# A minibinder at the aromatic loops of a 4Fe-4S dicluster protein

A phenylalanine in a loop just beyond a short helix marked this site on a bacterial 4Fe-4S dicluster domain-containing protein, with a tryptophan in a neighbouring loop. An 80-residue minibinder approached them mainly through its second and third helices. All structures and all effects of sequence changes described here were computed, not measured.

Target sequence: MAAFKERPTDLQNHDYPKITIFSDWCKRCGICVAFCPKKVLAMDQDRKVYVQSRENCIACHMCELRCPDFAINVEEGRTISATGEKGA

Starting binder: SALYRFLDFLKEQGLVPEEQARVVGKHARRLARELKRSGEGPRRELDAFVDRLVDRMPKKPSPEVRARMRDLMYAIYDEQ

The two aromatics were the target's Phe70 and Trp25. Its Glu64 and Leu65 lay in the short helix, Asn73 to Glu75 in a strand, and Phe22 and Asp69 in loops. Every swap was made in the binder, on the running best, which changed only when a variant surpassed it.

## The second helix and the flanking loops

The bottom line on Val16→Phe + Gln20→Met + His27→Tyr was poorer predicted binding. Loop residue Val16 had touched the target's Trp25. In the second helix, Gln20 had hydrogen-bonded to the target's Trp25 and Phe70 backbone, and His27 to its Glu64 backbone. No reliable complex emerged, perhaps because methionine could not replace those bonds or the larger rings fitted badly.

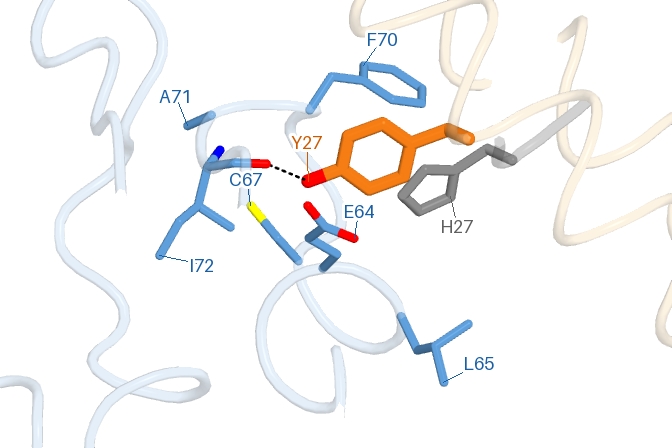
His27→Tyr near the target's Glu64, Leu65 and Phe70, with the old side chain gray, the new one orange and target residues blue. Throughout, dashed lines are the polar contacts of just the one model drawn; the discussion ignores those that don't recur across predictions.

The predicted change in binding for Arg30→Phe + Met57→Phe was an increase. Phe30, in the second helix, gave up arginine's backbone hydrogen bond to the target's Leu65 but still lay against it, a natural pairing of nonpolar groups. Loop residue 57 lost steady contact with the target's Trp25, and the binder's Glu19 and Gln20 each shed a hydrogen bond. Glu19 also no longer sat near the like-charged target Glu75. Neither swap could be credited alone, and both were carried forward.

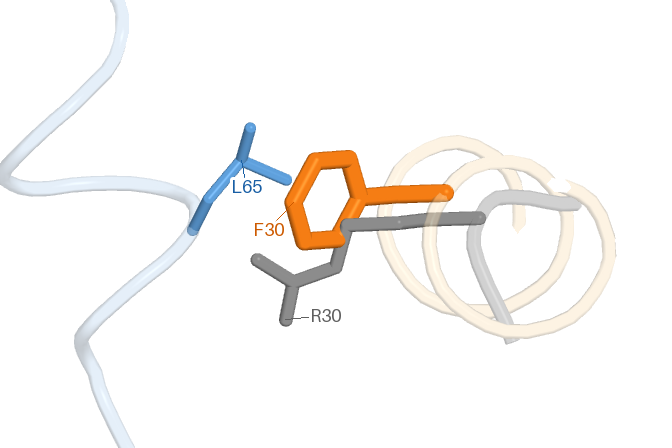
Arg30→Phe beside the target's Leu65.

## The charged side chains

Introduced into the running best, Lys26→Arg + Arg56→Pro produced a large predicted loss in binding. Lys26, in the second helix, had formed a salt bridge with the target's Glu64 and hydrogen bonds to its Asn73 and Val74 backbone. Arg56 had covered the target's Trp25, Asp69 and Phe70. The variant found no dependable placement. Arginine kept the charge at 26 but altered its geometry, while proline may have distorted the third helix.

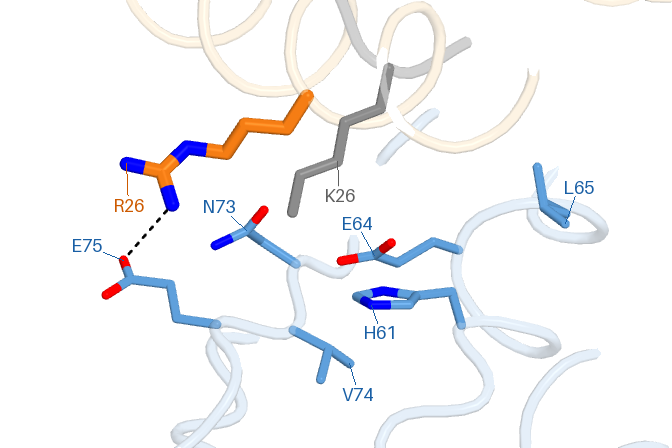
Lys26→Arg among the target's Glu64, Asn73 and Val74.

Glu19→Met + Arg56→Phe sharply weakened predicted binding. Glu19, early in the second helix, had rested on the target's Phe22. The new arrangement was uncertain, but a ring at 56 could not offer arginine's positive charge to the target's Asp69.

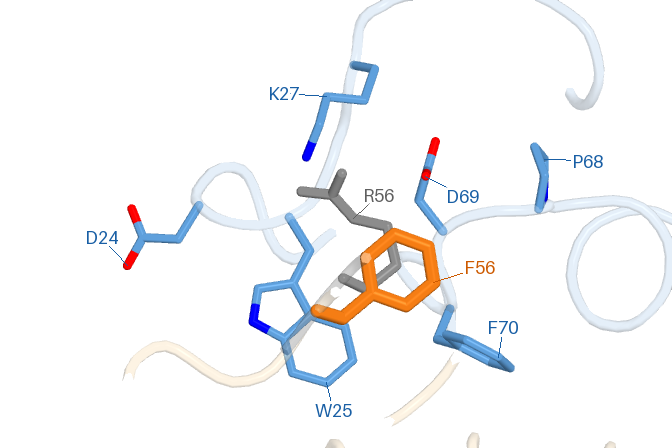
Arg56→Phe near the target's Trp25, Asp69 and Phe70.

With Glu19→Asp + Arg22→Tyr, the binder was expected to bind less tightly. Asp19 still met the target's Phe22, and the binder's Gln20 regained a hydrogen bond to the target's Trp25. Tyr22, however, made no lasting contact where arginine had bridged from the second helix to the target's Glu75. Losing that ion pair was the likeliest cost.

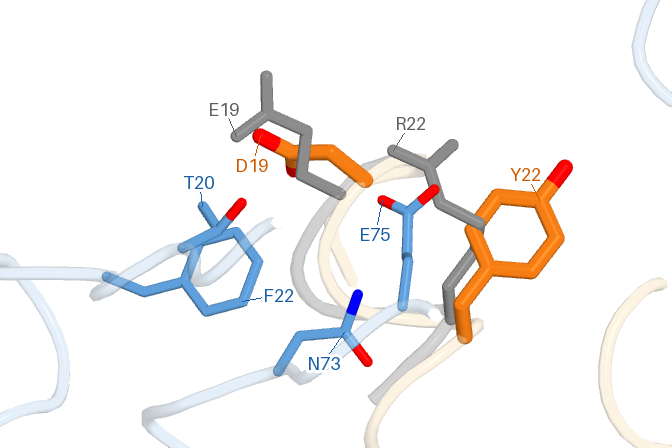
Glu19→Asp + Arg22→Tyr near the target's Phe22 and Glu75.

## The end of the target's short helix

Once the binder acquired His27→Lys + Ser38→Glu, the complex was predicted to be more stable. Histidine had hydrogen-bonded to the backbone of the target's Glu64. Lysine reached the backbones of Glu64, Leu65 and Cys67 while still leaning on the target's Phe70. A helix end exposes carbonyl oxygens, which suit an ammonium group, so this probably explained the gain, although the swap was not tested alone.

Position 38, farther along the second helix, made no steady contact before or after. Elsewhere, the binder's Val23 left the target's Phe22, and Arg56 traded contact with the target's Phe70 for contact with the target's own Lys27. Both swaps were kept.

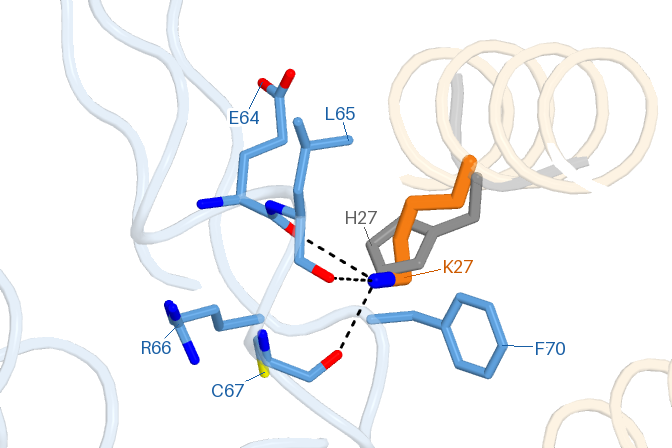
His27→Lys beside the target's Glu64, Leu65, Cys67 and Phe70.

For Lys26→Ser + Arg52→His, the verdict was much poorer predicted binding. Serine lacked the reach and charge that had let Lys26 link the target's Glu64, Asn73 and Val74. Arg52, in the third helix, had lain along the target's Pro68 and Phe70. No convincing complex formed, and either shortening could have contributed.

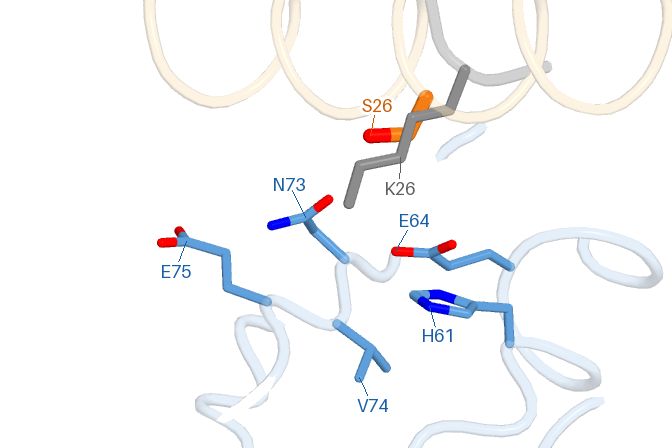
Lys26→Ser near the target's Glu64, Asn73 and Val74.

Predicted binding showed a large decrease with Val23→Ile + Lys27→Asn. Val23 had fitted against the target's Phe70 and Asn73 from the second helix, where extra bulk may have been awkward. Short, neutral asparagine was unlikely to reproduce lysine's backbone bonds, though the uncertain structure left this unconfirmed.

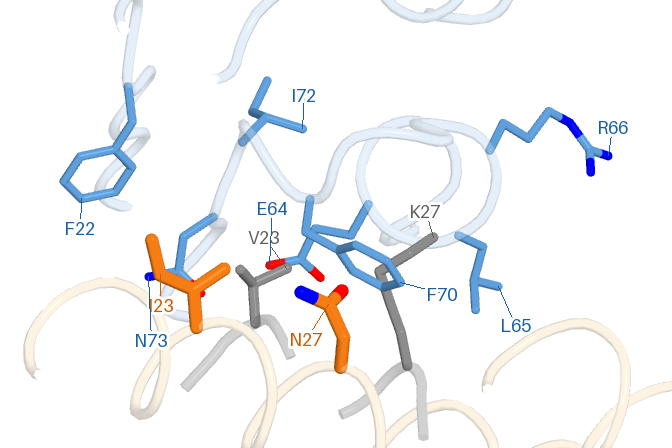
Lys27→Asn + Val23→Ile near the target's Glu64, Leu65, Phe70 and Asn73.

## The surface over Trp25 and Phe70

Placed in the running best, Val16→Phe + Leu53→Gly + Arg56→Tyr brought a steep predicted loss in binding. Val16 had only grazed the target's Trp25, but Leu53 had spanned that ring and Phe70 from the third helix. Arg56 had hydrogen-bonded to the same tryptophan's backbone. The binder had no well-defined placement, plausibly because glycine removed a nonpolar contact and loosened the helix while tyrosine removed a charge.

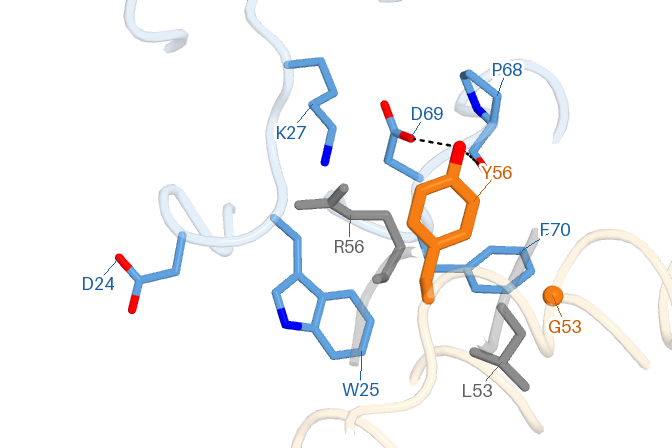
Arg56→Tyr + Leu53→Gly near the target's Trp25, Asp69 and Phe70.

Phe49→Met + Arg52→Met + Asp55→Asn greatly weakened binding in the prediction. Of these third-helix residues, Phe49 and Arg52 had both touched the target's Phe70, while Asp55 had no regular partner. The new contacts could not be established. Flexible methionines may have enclosed the ring less well than the original pair.

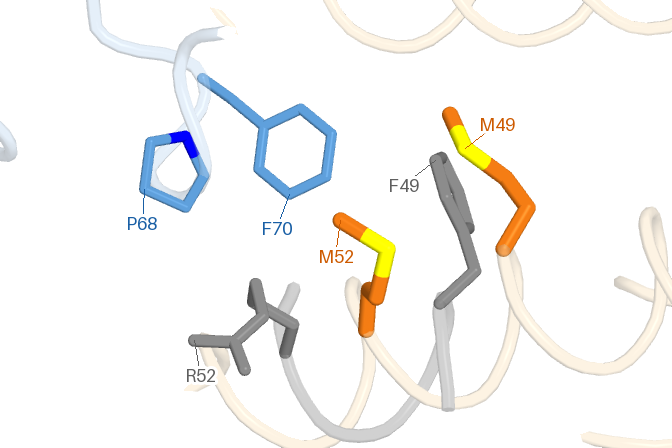
Arg52→Met + Phe49→Met beside the target's Pro68 and Phe70.

With Arg52→Trp + Phe57→Trp, the binder was expected to bind far less tightly. Arg52 had bordered the target's Pro68 and Phe70, and in this running best Phe57 touched the target's Trp25. The bulky indoles may have crowded both loops, but no trustworthy structure was available to show it.

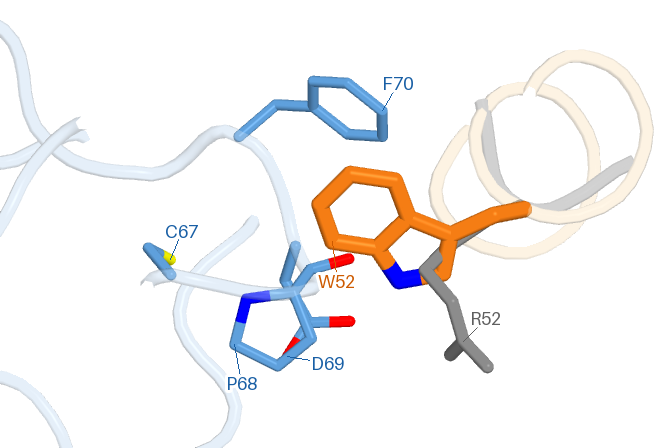
Arg52→Trp, laid onto the earlier design's pose, near the target's Pro68 and Phe70.

Given Gln20→Leu + Leu53→Met, the modelled complex was much less stable. Gln20 had nestled against the target's Phe22 and Trp25, and Leu53 against its Trp25 and Phe70. Nonpolar replacements looked reasonable for such neighbours, yet the binder failed to settle, and the earlier contacts did not explain why.

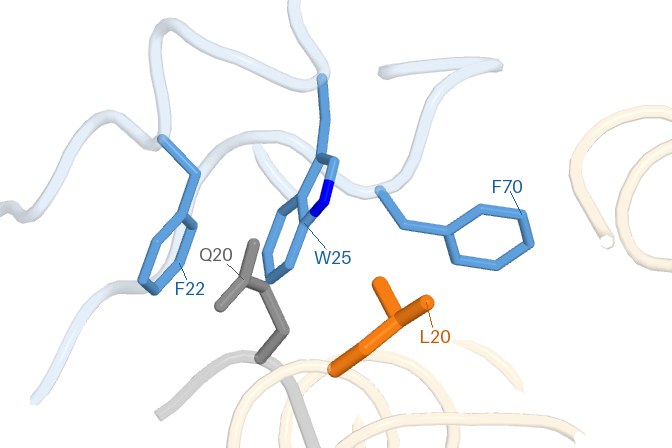
Gln20→Leu among the target's Phe22, Trp25 and Phe70.

The upshot of Gln20→Phe + Arg56→Ile was far poorer predicted binding. Both original residues had flanked the target's Trp25, and isoleucine could not replace Arg56's hydrogen bond to its backbone. The placement was again unreliable. Adding nonpolar surface around this tryptophan was apparently not enough.

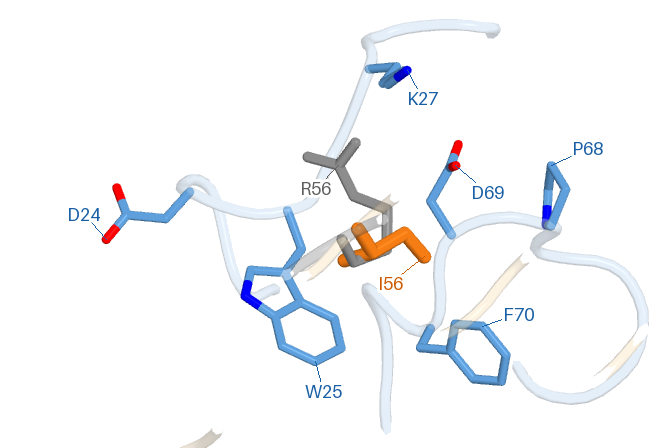
Arg56→Ile, laid onto the earlier design's pose, near the target's Trp25 and Asp69.

## Around the target's Phe22 and its neighbours

The computed change for Glu19→Tyr + Val23→Trp + Phe30→Tyr was a large decrease in binding. Trp23 reached the target's Thr20, Phe22, Ile72 and Asn73, hydrogen-bonding to the last, but lost valine's contact with Phe70. Tyr19 only brushed the target's Phe22, while Tyr30 stayed on its Leu65. The binder's Lys27 gained contact with that leucine, and Lys26 no longer lay against the target's Glu64. The wider reach may have come at the expense of the central fit.

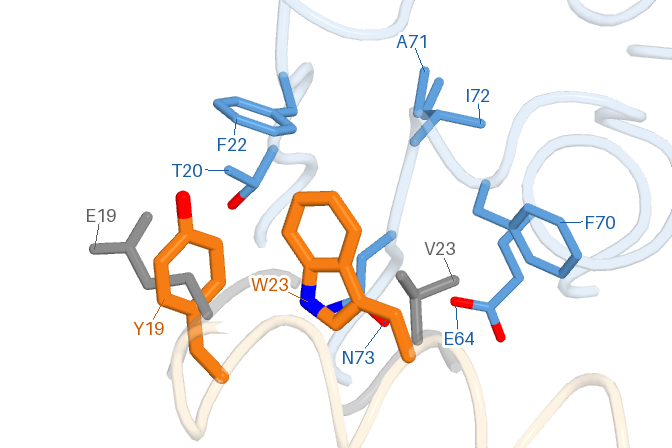
Val23→Trp + Glu19→Tyr near the target's Thr20, Phe22, Ile72 and Asn73.

Added to the running best, Glu19→Val + Arg56→Phe caused a large predicted loss in binding. Valine replaced the glutamate beside the target's Phe22, and phenylalanine removed the side chain that had bonded to the target's Trp25 backbone and touched its Asp69. No credible complex resulted.

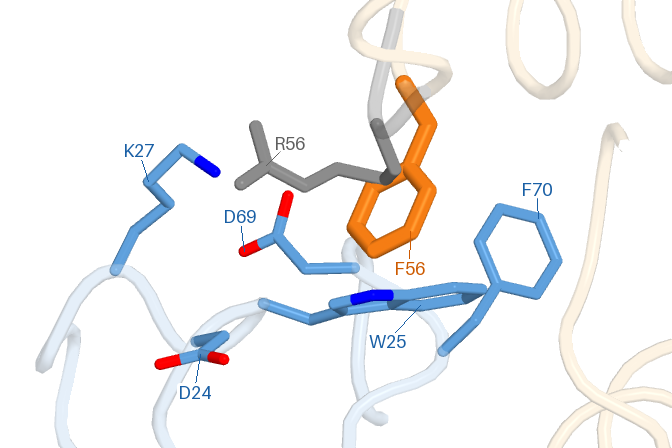
Arg56→Phe beside the target's Trp25, Lys27 and Asp69.

Glu19→Ile + Arg56→Phe also weakened predicted binding severely and left the placement unresolved. Methionine, valine and isoleucine at 19 had now each accompanied Phe56 with the same result. That cast suspicion on the shared loss of Arg56's polar contacts, without clearing the swaps at 19.

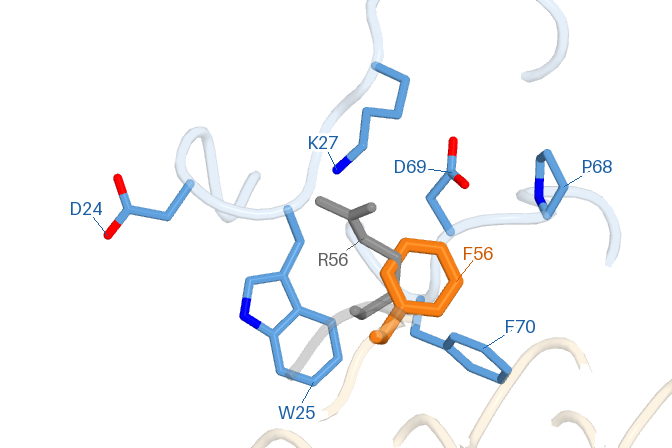
Arg56→Phe near the target's Trp25, Pro68, Asp69 and Phe70.

With Val23→Arg + Lys27→Val, much looser binding was expected. A long, charged side chain replaced the valine against the target's Phe70 and Asn73, while the new valine had no side-chain donor for the target's Glu64, Leu65 and Cys67 backbones. Either mismatch might have accounted for the lack of a clear binding geometry.

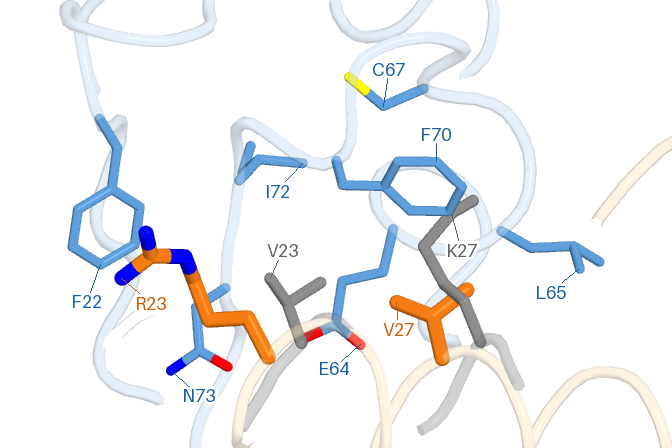
Lys27→Val + Val23→Arg near the target's Glu64, Cys67, Phe70 and Asn73.

When the binder took on Gln20→Leu + Val24→Leu, the complex was predicted to be far less stable. Gln20 had adjoined the target's Phe22 and Trp25, and Val24, a helical turn away, had just skimmed its Phe70. No firm arrangement appeared. Leu20 had now featured in two large losses, suggesting a poor fit there, though it was never tried alone.

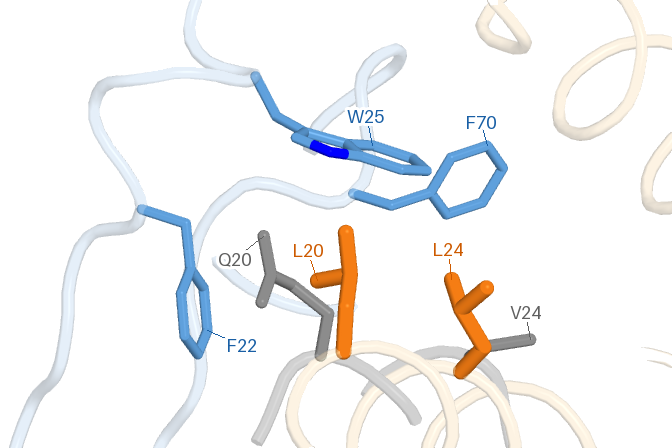
Gln20→Leu + Val24→Leu near the target's Phe22, Trp25 and Phe70.

The net result of Ala2→Arg + Glu19→Ala + Pro58→Lys was improved predicted binding. Ala19 kept the contact with the target's Phe22, while position 2 in the first helix and loop position 58 had no steady partners before or after. The binder's Val16 settled onto the target's Trp25, and Val23 reached its Glu64. Arg56 hydrogen-bonded through its own backbone to that tryptophan and no longer pressed against the target's Lys27. All three swaps made the binder more positive, which may have suited the site's acidic residues, but their shares could not be separated. They were retained.

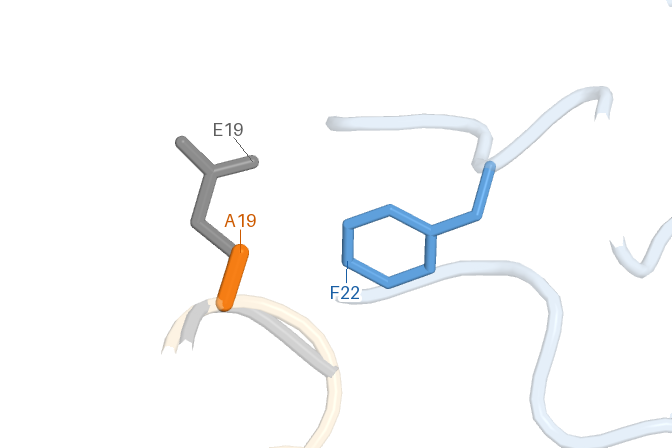
Glu19→Ala beside the target's Phe22.

## The assembled interface

That variant was the best overall, with a confidently modelled interface and far better predicted binding than the start. It carried Ala2→Arg + Glu19→Ala + His27→Lys + Arg30→Phe + Ser38→Glu + Met57→Phe + Pro58→Lys.

Final binder: SRLYRFLDFLKEQGLVPEAQARVVGKKARFLARELKREGEGPRRELDAFVDRLVDRFKKKPSPEVRARMRDLMYAIYDEQ

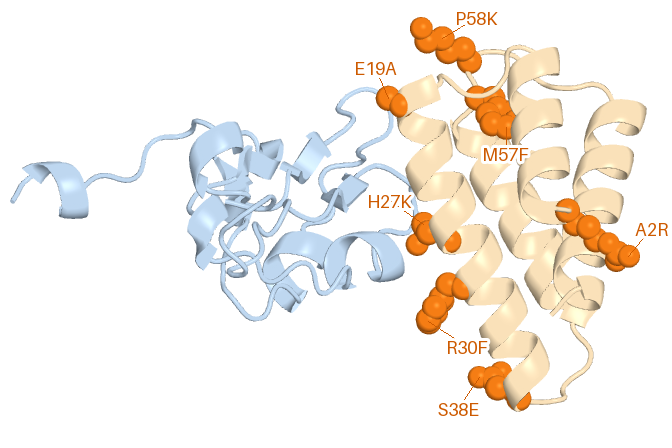
The whole final complex, with the target pale blue, the binder pale orange and side chains that differ from the start as orange spheres.

## What the target asked of a binder

The predictions favored a closely fitted nonpolar surface over the target's Phe70 and Trp25. The binder's Val23, Val24, Phe49 and Leu53 supplied it, supported by Val16, Gln20 and Arg52. Phenylalanine at 30 suited the target's Leu65, and alanine at 19 sufficed beside its Phe22.

Around that surface, they favored long, positive side chains. Arg22 paired with the target's Glu75, Lys26 with its Glu64 and adjoining strand, and Arg56 with its Asp69. The binder's Lys27 capped the target's short helix through backbone hydrogen bonds.

Because swaps always came in groups, the cautions were inferences. The predictions disfavored variants that replaced Arg22, Lys26, Arg52 or Arg56, put a neutral residue in place of the binder's Lys27, enlarged Val23, made position 20 nonpolar, or altered Phe49 or Leu53. They favored keeping the fit around the two rings and giving the nearby carboxylates and backbone carbonyls positive partners long enough to reach them.